# Mutating a nanobody against MsrA

The target is peptide methionine sulfoxide reductase MsrA.

Target sequence: MKATFGAGCFWHVEDLLSKTKGVKSTQVGYIGGNLPNPTYEEVCTDRTGHAEAVEVEYDPNEISYEELLDVFWNNHNPTTLNRQGPDVGIQYRSAIFYHDEKQKEVAEKSKTQLDSSGKFNDPIVTEITPAPTFYKAEEYHQKYFKKNGF

Starting nanobody, numbered sequentially rather than by an antibody scheme: EVQLVESGGGLVQPGGSLRLSCAASGRTFNFKIMAWYRQAPGKGRELVAGIVTYYRAIYADSVKGRFTISRDNAKNTLYLQMNSLRPEDTAVYYCAAIRIPRGDLTVRDPEAYDYWGQGTLVTVSS

Modelled complex:
Amino acid sequence: MKATFGAGCFWHVEDLLSKTKGVKSTQVGYIGGNLPNPTYEEVCTDRTGHAEAVEVEYDPNEISYEELLDVFWNNHNPTTLNRQGPDVGIQYRSAIFYHDEKQKEVAEKSKTQLDSSGKFNDPIVTEITPAPTFYKAEEYHQKYFKKNGF
Amino acid sequence: EVQLVESGGGLVQPGGSLRLSCAASGRTFNFKIMAWYRQAPGKGRELVAGIVTYYRAIYADSVKGRFTISRDNAKNTLYLQMNSLRPEDTAVYYCAAIRIPRGDLTVRDPEAYDYWGQGTLVTVSS
Repeated sequence: MKATFGAGCFWHVEDLLSKTKGVKSTQVGYIGGNLPNPTYEEVCTDRTGHAEAVEVEYDPNEISYEELLDVFWNNHNPTTLNRQGPDVGIQYRSAIFYHDEKQKEVAEKSKTQLDSSGKFNDPIVTEITPAPTFYKAEEYHQKYFKKNGF
Repeated sequence: EVQLVESGGGLVQPGGSLRLSCAASGRTFNFKIMAWYRQAPGKGRELVAGIVTYYRAIYADSVKGRFTISRDNAKNTLYLQMNSLRPEDTAVYYCAAIRIPRGDLTVRDPEAYDYWGQGTLVTVSS
């Protein structure tokens, strides 16, 4: 099954998800903007509307979508609009790109529960939208931490 | 144009400490990858430590546990804290940054780096 998340720099997000049990493969890319087949340089203008994102294939017998969402929520700041720490821009936004209505319902429920939990001082701003076309990023971005020994 | 300028080198006794700084000037300091390299006389440049933004650092095996890389984006500065210095640490130390990653090169390849400082000499001797 597929799941697609934006949570800041996709190098870090891919490293995290690729090490998660039940995740079988990962790709980093660009999604949610208006420019088809964008380059990294074009996305970095912050004018394309694309997020940096990771798309995973996971085995639902080994990990649930709810468990993937726990990994997502616990490993970034979902309260900062269009930024992740020092990375400022729409490209670094917190986002869940759902692939079906079940993922939408689970994602929206998890966001509401987390907002009401008091865990964060500010409201959760994560975008929850249907997954449009995912544009795979340049090969040098794929598995960047693994390739470089980080 | 970005310029990288190292400072903090000098002569130190074995077992001593130094802190190197690398100031970036020019455009906004937004390199996701920066590193310290060193070059001893008659040898090639070798990675000492690398850092990806605020997430992770790697170290050459010869410096693990003794050296710490860090960066301060507010000051546009990369640091290398060097403790328990040894004579074999004697080298010119270079600050470097990657502008455009290449798929066939790693952070351990000097050819991966687009920007280099002029270097600062560290001499470890009694």

All structures and binding effects here are computed estimates, which only experiments could confirm.

## Step 1: K32G and G50N

The predicted verdict on K32G with G50N is destabilizing for binding. In the starting design, our reference, Lys32 in CDR1 lies against target Cys9, Trp11 and Tyr92 and hydrogen-bonds to that tyrosine. Gly50 in CDR2 only grazes target Phe150. The variant cannot be placed reliably. Losing the lysine side chain is a plausible cost, though Asn50 may contribute.

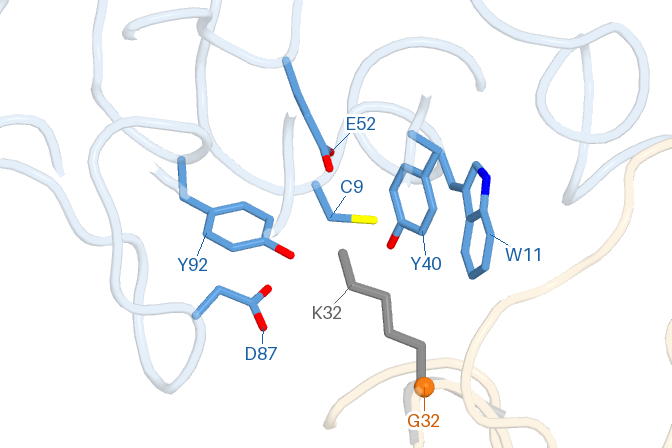
K32G overlaid on the reference pose near target Cys9, Trp11 and Tyr92, with the old side chain gray, the new residue orange and target residues blue. The close-ups each come from a single predicted structure, whose polar contacts are dashed; only those that persist from model to model count as bonds in the text.

## Step 2: P101W and L105N

The P101W, L105N variant shows reduced predicted binding. Both positions are in CDR3, where Pro101 rests on target Trp11 and Tyr140 and Leu105 has no lasting target contact. No dependable pose emerges. Tryptophan may be too large here, or the loop may need proline's restricted backbone, but the two mutations cannot be separated.

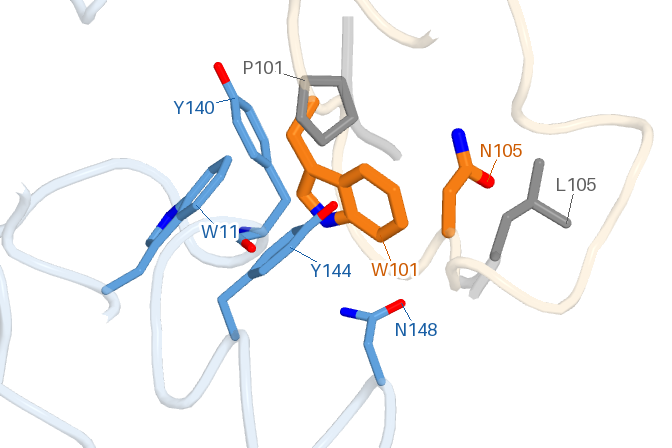
P101W and L105N overlaid on the reference pose, with target Trp11, Tyr140, Tyr144 and Asn148.

## Step 3: K32V and G50F

The computed consequence of K32V with G50F is weakened binding. Valine is much shorter than the binder's Lys32 and has no amine to offer target Tyr92, while phenylalanine puts a large ring where the binder had no side chain. Either could hurt, although the variant's placement is too uncertain to tell.

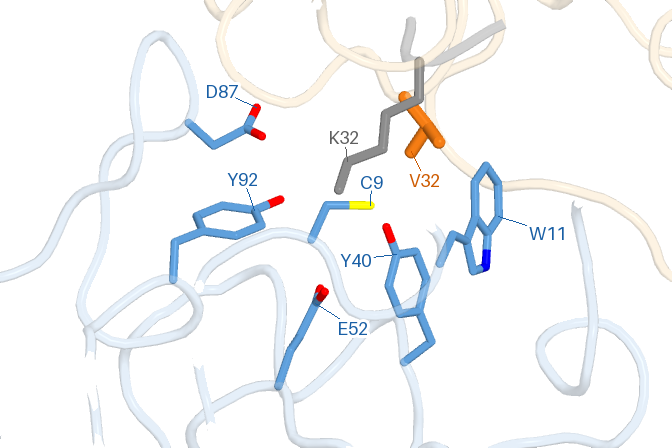
K32V with target Cys9, Trp11, Asp87 and Tyr92.

## Step 4: K32L and V52F

K32L with V52F is predicted to be destabilizing for binding, so the starting design remains the reference. Val52 in CDR2 nestles among target Trp11, Phe145 and Phe150, and another ring might overcrowd this aromatic cluster. Leucine at binder position 32 keeps hydrocarbon surface but gives up the amine. Without a trustworthy pose, both explanations are inferences.

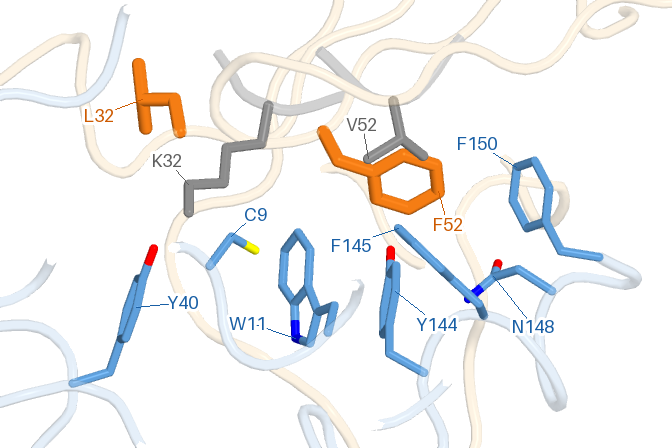
V52F and K32L with target Cys9, Trp11, Phe145 and Phe150.

## Step 5: Y54D and G103D

The Y54D, G103D variant shows improved predicted binding. In CDR2, Tyr54 leans on target Pro86, whereas Asp54 only brushes target His12 and Phe145. In CDR3, Gly103 hardly reaches target Tyr140, but Asp103 packs against it and hydrogen-bonds to its backbone.

Elsewhere, binder Ile33 gains contact with target Phe150, while binder Lys32 loses its hydrogen bond to target Tyr92 and binder Tyr55 its packing on target His12. The new CDR3 contact may outweigh these losses, but neither mutation is tested alone. Both carry forward into the new reference.

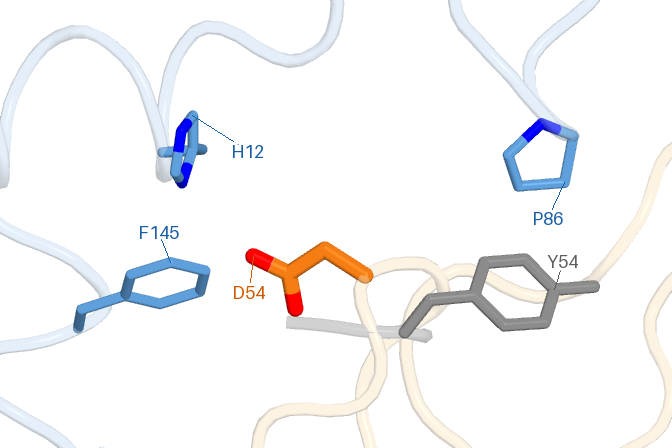
Y54D with target His12, Pro86 and Phe145.

## Step 6: I58E and T106S

I58E with T106S results in greatly weakened predicted binding. In the reference, Ile58 in CDR2 sits against target Phe150, and Thr106 in CDR3 skims target Lys147 and Asn148. The variant has no reliable pose. A carboxylate is probably a poor substitute for a hydrophobic side chain beside a phenyl ring, and serine offers even less packing surface than threonine.

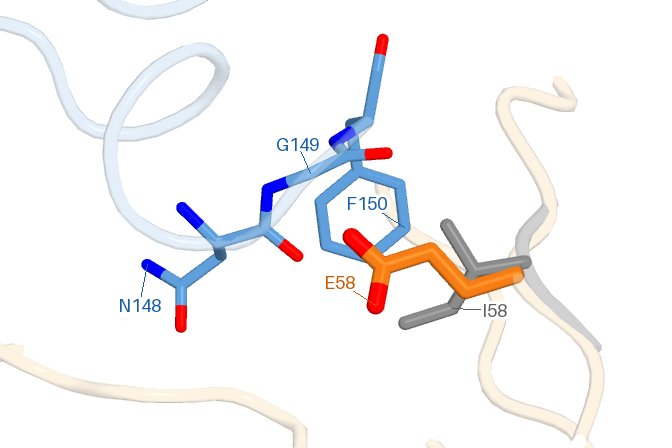
I58E overlaid on the reference pose, with target Asn148, Gly149 and Phe150.

## Step 7: I58K and T106L

The computed verdict on I58K with T106L is strongly stabilizing for binding. Binder Lys58 keeps isoleucine's contact with target Phe150, adds target Gly149 and hydrogen-bonds to the backbone of target Asn148. Lysine seems suited to this spot because its hydrocarbon stem can pack while its amine reaches a carbonyl. Binder Leu106 also settles against Asn148, which threonine only skimmed.

Other contacts shift too: binder Pro101 trades packing on target Tyr140 for a backbone hydrogen bond, and binder Lys32 leaves target Cys9. The gain belongs to the pair, and the reference now carries Y54D, I58K, G103D and T106L.

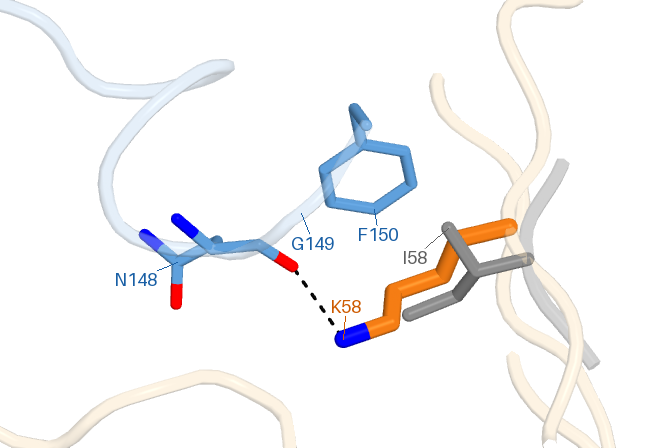
I58K with target Asn148, Gly149 and Phe150.

## Step 8: K32L and G50M

The K32L, G50M variant shows sharply reduced predicted binding. In the current reference, binder Lys32 lies on target Trp11 and forms a salt bridge with target Asp87, which leucine cannot do. Methionine adds bulk at binder position 50, close to target Phe150. No convincing pose is found. Every replacement of Lys32 so far fares worse, suggesting that its reach and charge matter, though each comes with a second mutation.

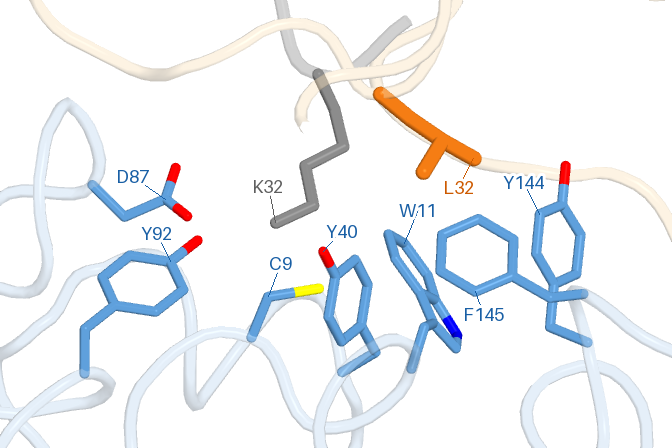
K32L with target Trp11, Asp87 and Tyr92.

## Step 9: D54E and D103E

The modelled consequence of D54E with D103E is much weaker binding. Each side chain keeps its charge and grows by one methylene. Both aspartates make only glancing contacts in this reference, while binder Glu54 packs against target Pro86 and binder Glu103 against target Tyr140. However, binder Thr53 loses its hydrogen bond to target Asp87. That may matter more than the added packing, but the contacts do not fully explain so large a drop.

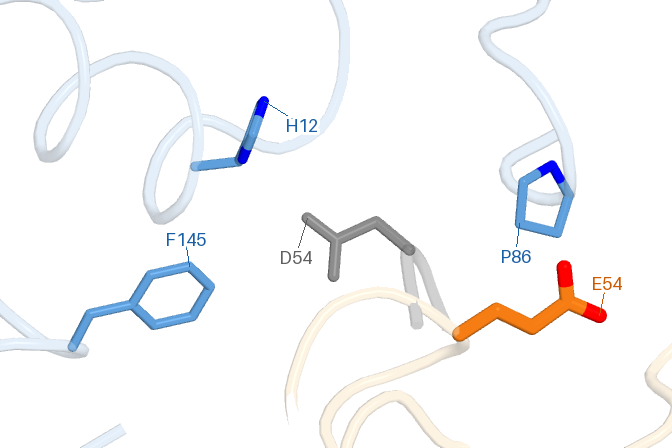
D54E with target His12, Pro86 and Phe145.

## Step 10: T53R and R56N

T53R with R56N, both in CDR2, is predicted to be strongly destabilizing for binding. Binder Arg56 hydrogen-bonds to target His12, forms a salt bridge with target Asp15 and lies across target Phe145 and Phe150. Asn56 keeps only the aromatic contacts.

Binder Arg53 replaces threonine's hydrogen bond to target Asp87 with a salt bridge and touches target Pro86. Meanwhile, binder Lys32 abandons Asp87 for target Tyr40 and Glu52. The new pairings apparently fail to compensate for those lost.

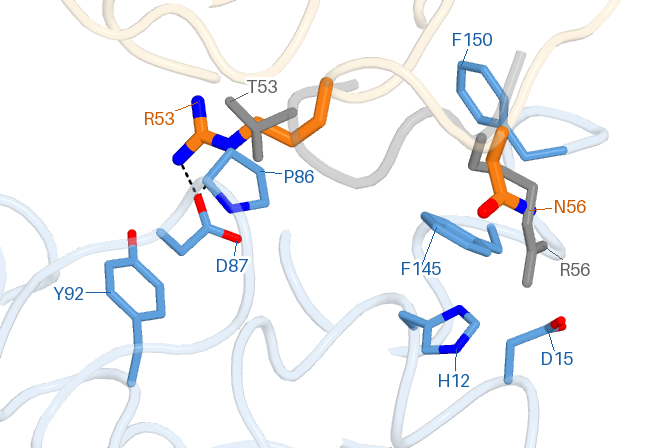
R56N and T53R with target His12, Asp15, Pro86, Asp87, Phe145 and Phe150.

## Step 11: R56F and V107Y

The R56F, V107Y variant shows far poorer predicted binding. Phenylalanine cannot reproduce the polar bonds from binder Arg56 to target His12 and Asp15. Val107 in CDR3 fits against target Asn148 and Phe150, with a backbone hydrogen bond to Asn148, and a bulky tyrosine might disrupt that fit. The variant's pose is too uncertain to check either idea.

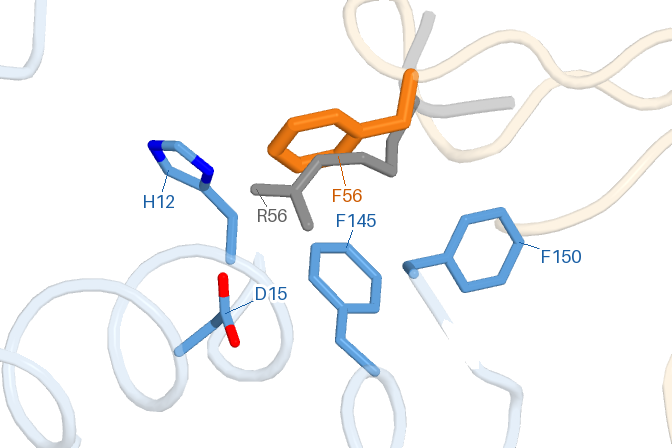
R56F with target His12, Asp15, Phe145 and Phe150.

## Step 12: Y55F and R56Y

Y55F with R56Y leads to greatly weakened computed binding. In CDR2, Phe55 rests on target His12, whereas Tyr55 grazed target Pro86. Binder Tyr56 retains target Phe145 and Phe150 and hydrogen-bonds to target Asp15, but arginine's salt bridge and its bond to His12 disappear. So does the bond from binder Thr53 to target Asp87. A neutral donor seems an inadequate substitute for the charge, although Y55F may share the blame.

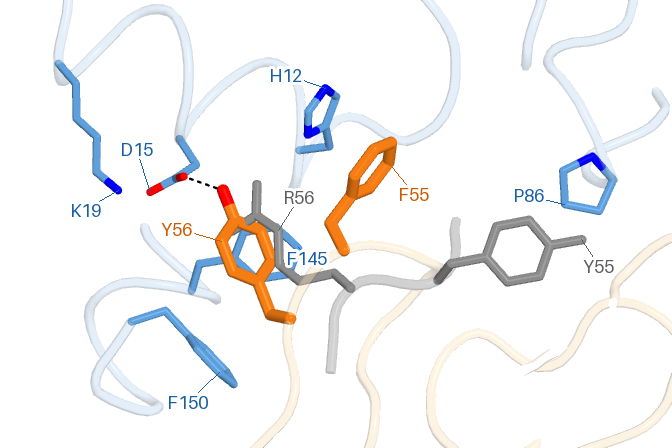
R56Y and Y55F with target His12, Asp15, Pro86, Phe145 and Phe150.

## Step 13: I33T and L106V

The predicted verdict on I33T with L106V is strongly destabilizing for binding. Ile33 in CDR1 packs against target Trp11 and Tyr144, while Thr33 offers just a hydrogen bond to Tyr144. Binder Val106 scarcely reaches target Asn148, leucine's packing partner. Binder Lys32 also loses its salt bridge, and binder Pro101 comes off target Trp11. Despite some new CDR3 contacts around target Tyr140, shrinking these side chains appears to cost useful hydrophobic packing.

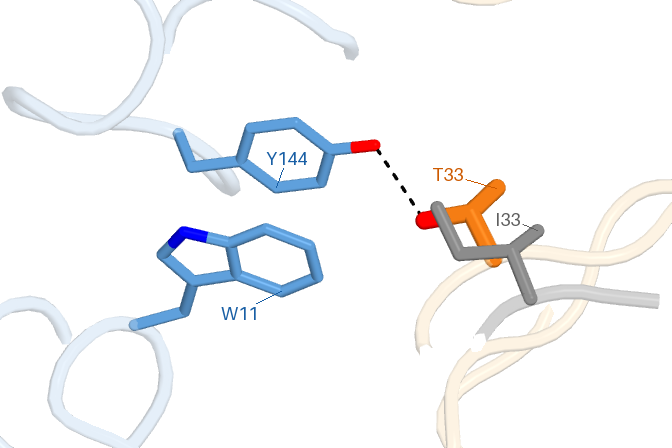
I33T with target Trp11 and Tyr144.

## Step 14: D103A and V107S

The D103A, V107S variant shows much lower predicted binding. Binder position 103 stays peripheral, brushing target Tyr144 instead of Tyr140. Binder Ser107 has no persistent contact, losing valine's packing on target Asn148 and Phe150 along with the backbone hydrogen bond. Serine has the same backbone groups, so valine's side chain may be what holds them in place. Farther away, binder Ile33 loses both aromatic partners.

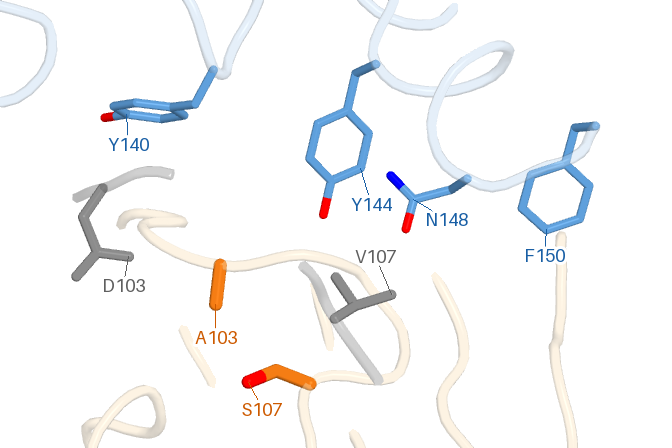
V107S and D103A with target Tyr140, Tyr144, Asn148 and Phe150.

## Step 15: D103R and V107I

The expected consequence of D103R with V107I is weakened binding. Binder Arg103, like the aspartate, makes only light contact. Binder Ile107 keeps target Phe150 but loses both packing and the hydrogen bond with target Asn148, and binder Ile33 again leaves target Trp11 and Tyr144. New salt bridges, from binder Arg102 to target Glu41 and binder Asp104 to target Lys147, may soften the loss.

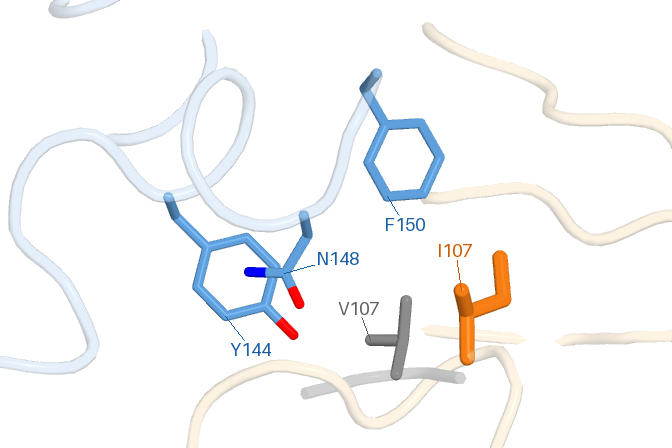
V107I with target Tyr144, Asn148 and Phe150.

## Step 16: A57P and K58F

A57P with K58F is computed to be strongly destabilizing for binding. In CDR2, Pro57 only grazes target Phe150, as alanine does. Binder Phe58 packs against that ring but lacks lysine's contact with target Gly149 and its hydrogen bond to target Asn148. Binder Thr53 and Pro101 lose their hydrogen bonds too. Packing alone may be insufficient at position 58, and proline could also distort the backbone.

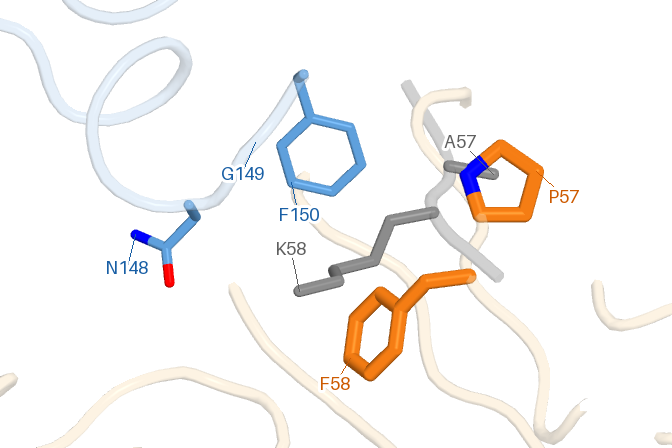
K58F and A57P with target Asn148, Gly149 and Phe150.

## Step 17: D54Y and R56Y

The D54Y, R56Y variant shows greatly reduced predicted binding. It restores the starting tyrosine at binder position 54, where aspartate touches the target only lightly, and removes the binder arginine that pairs with target Asp15. There is no reliable pose to inspect. The outcome agrees with the other Arg56 replacements, but the reversion may contribute.

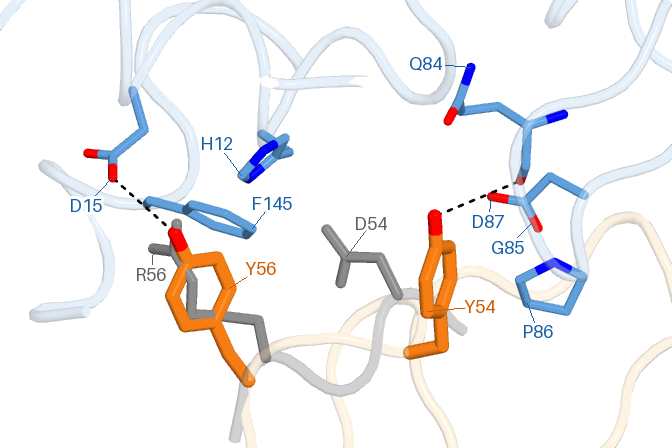
R56Y and D54Y with target His12, Asp15, Pro86 and Phe145.

## What the predictions favor against MsrA

The best design is the reference from step 7, carrying Y54D, I58K, G103D and T106L. It is predicted to bind far better than the start, with moderate confidence in the modelled interface.

Final sequence: EVQLVESGGGLVQPGGSLRLSCAASGRTFNFKIMAWYRQAPGKGRELVAGIVTDYRAKYADSVKGRFTISRDNAKNTLYLQMNSLRPEDTAVYYCAAIRIPRDDLLVRDPEAYDYWGQGTLVTVSS

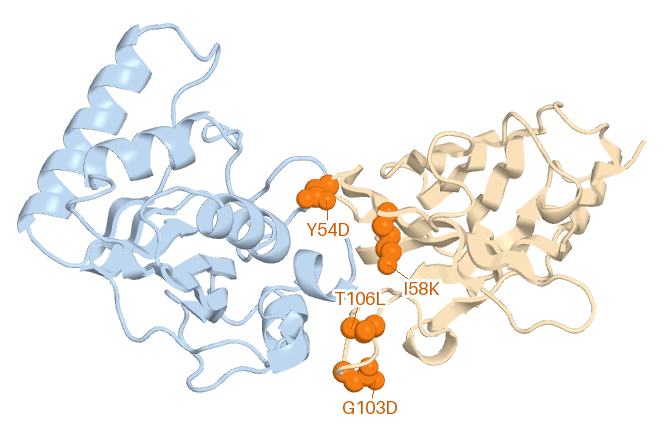
The final complex, with the target pale blue, the binder pale orange and the side chains that differ from the start as orange spheres.

Because every step changes two residues, preferences at single positions are inferences. The predictions favor modestly sized hydrophobic side chains against the target's aromatic surface of Trp11, Tyr144, Phe145 and Phe150. Binder Ile33, Val52, Pro101 and Val107 supply these, while binder Ile100 extends the packing to target Tyr40 and Cys44.

Around that surface, they favor long, positive side chains that both pack and make polar bonds: binder Lys32 to target Asp87, binder Arg56 to target His12 and Asp15, and binder Lys58 to the backbone of target Asn148. Binder Leu106 and Val107 also hold Asn148, and binder Thr53 hydrogen-bonds to Asp87. Aspartates are the favored pair at binder positions 54 and 103, though their light contacts do not explain why.

On the binder, the predictions argue against removing the charge at 32 or 56, putting glutamate or phenylalanine at 58, shrinking 33, 106 or 107, and adding bulk at 50, 52, 101 or 107. Even conservative swaps that add contacts can lower predicted binding when existing hydrogen bonds are lost along the way.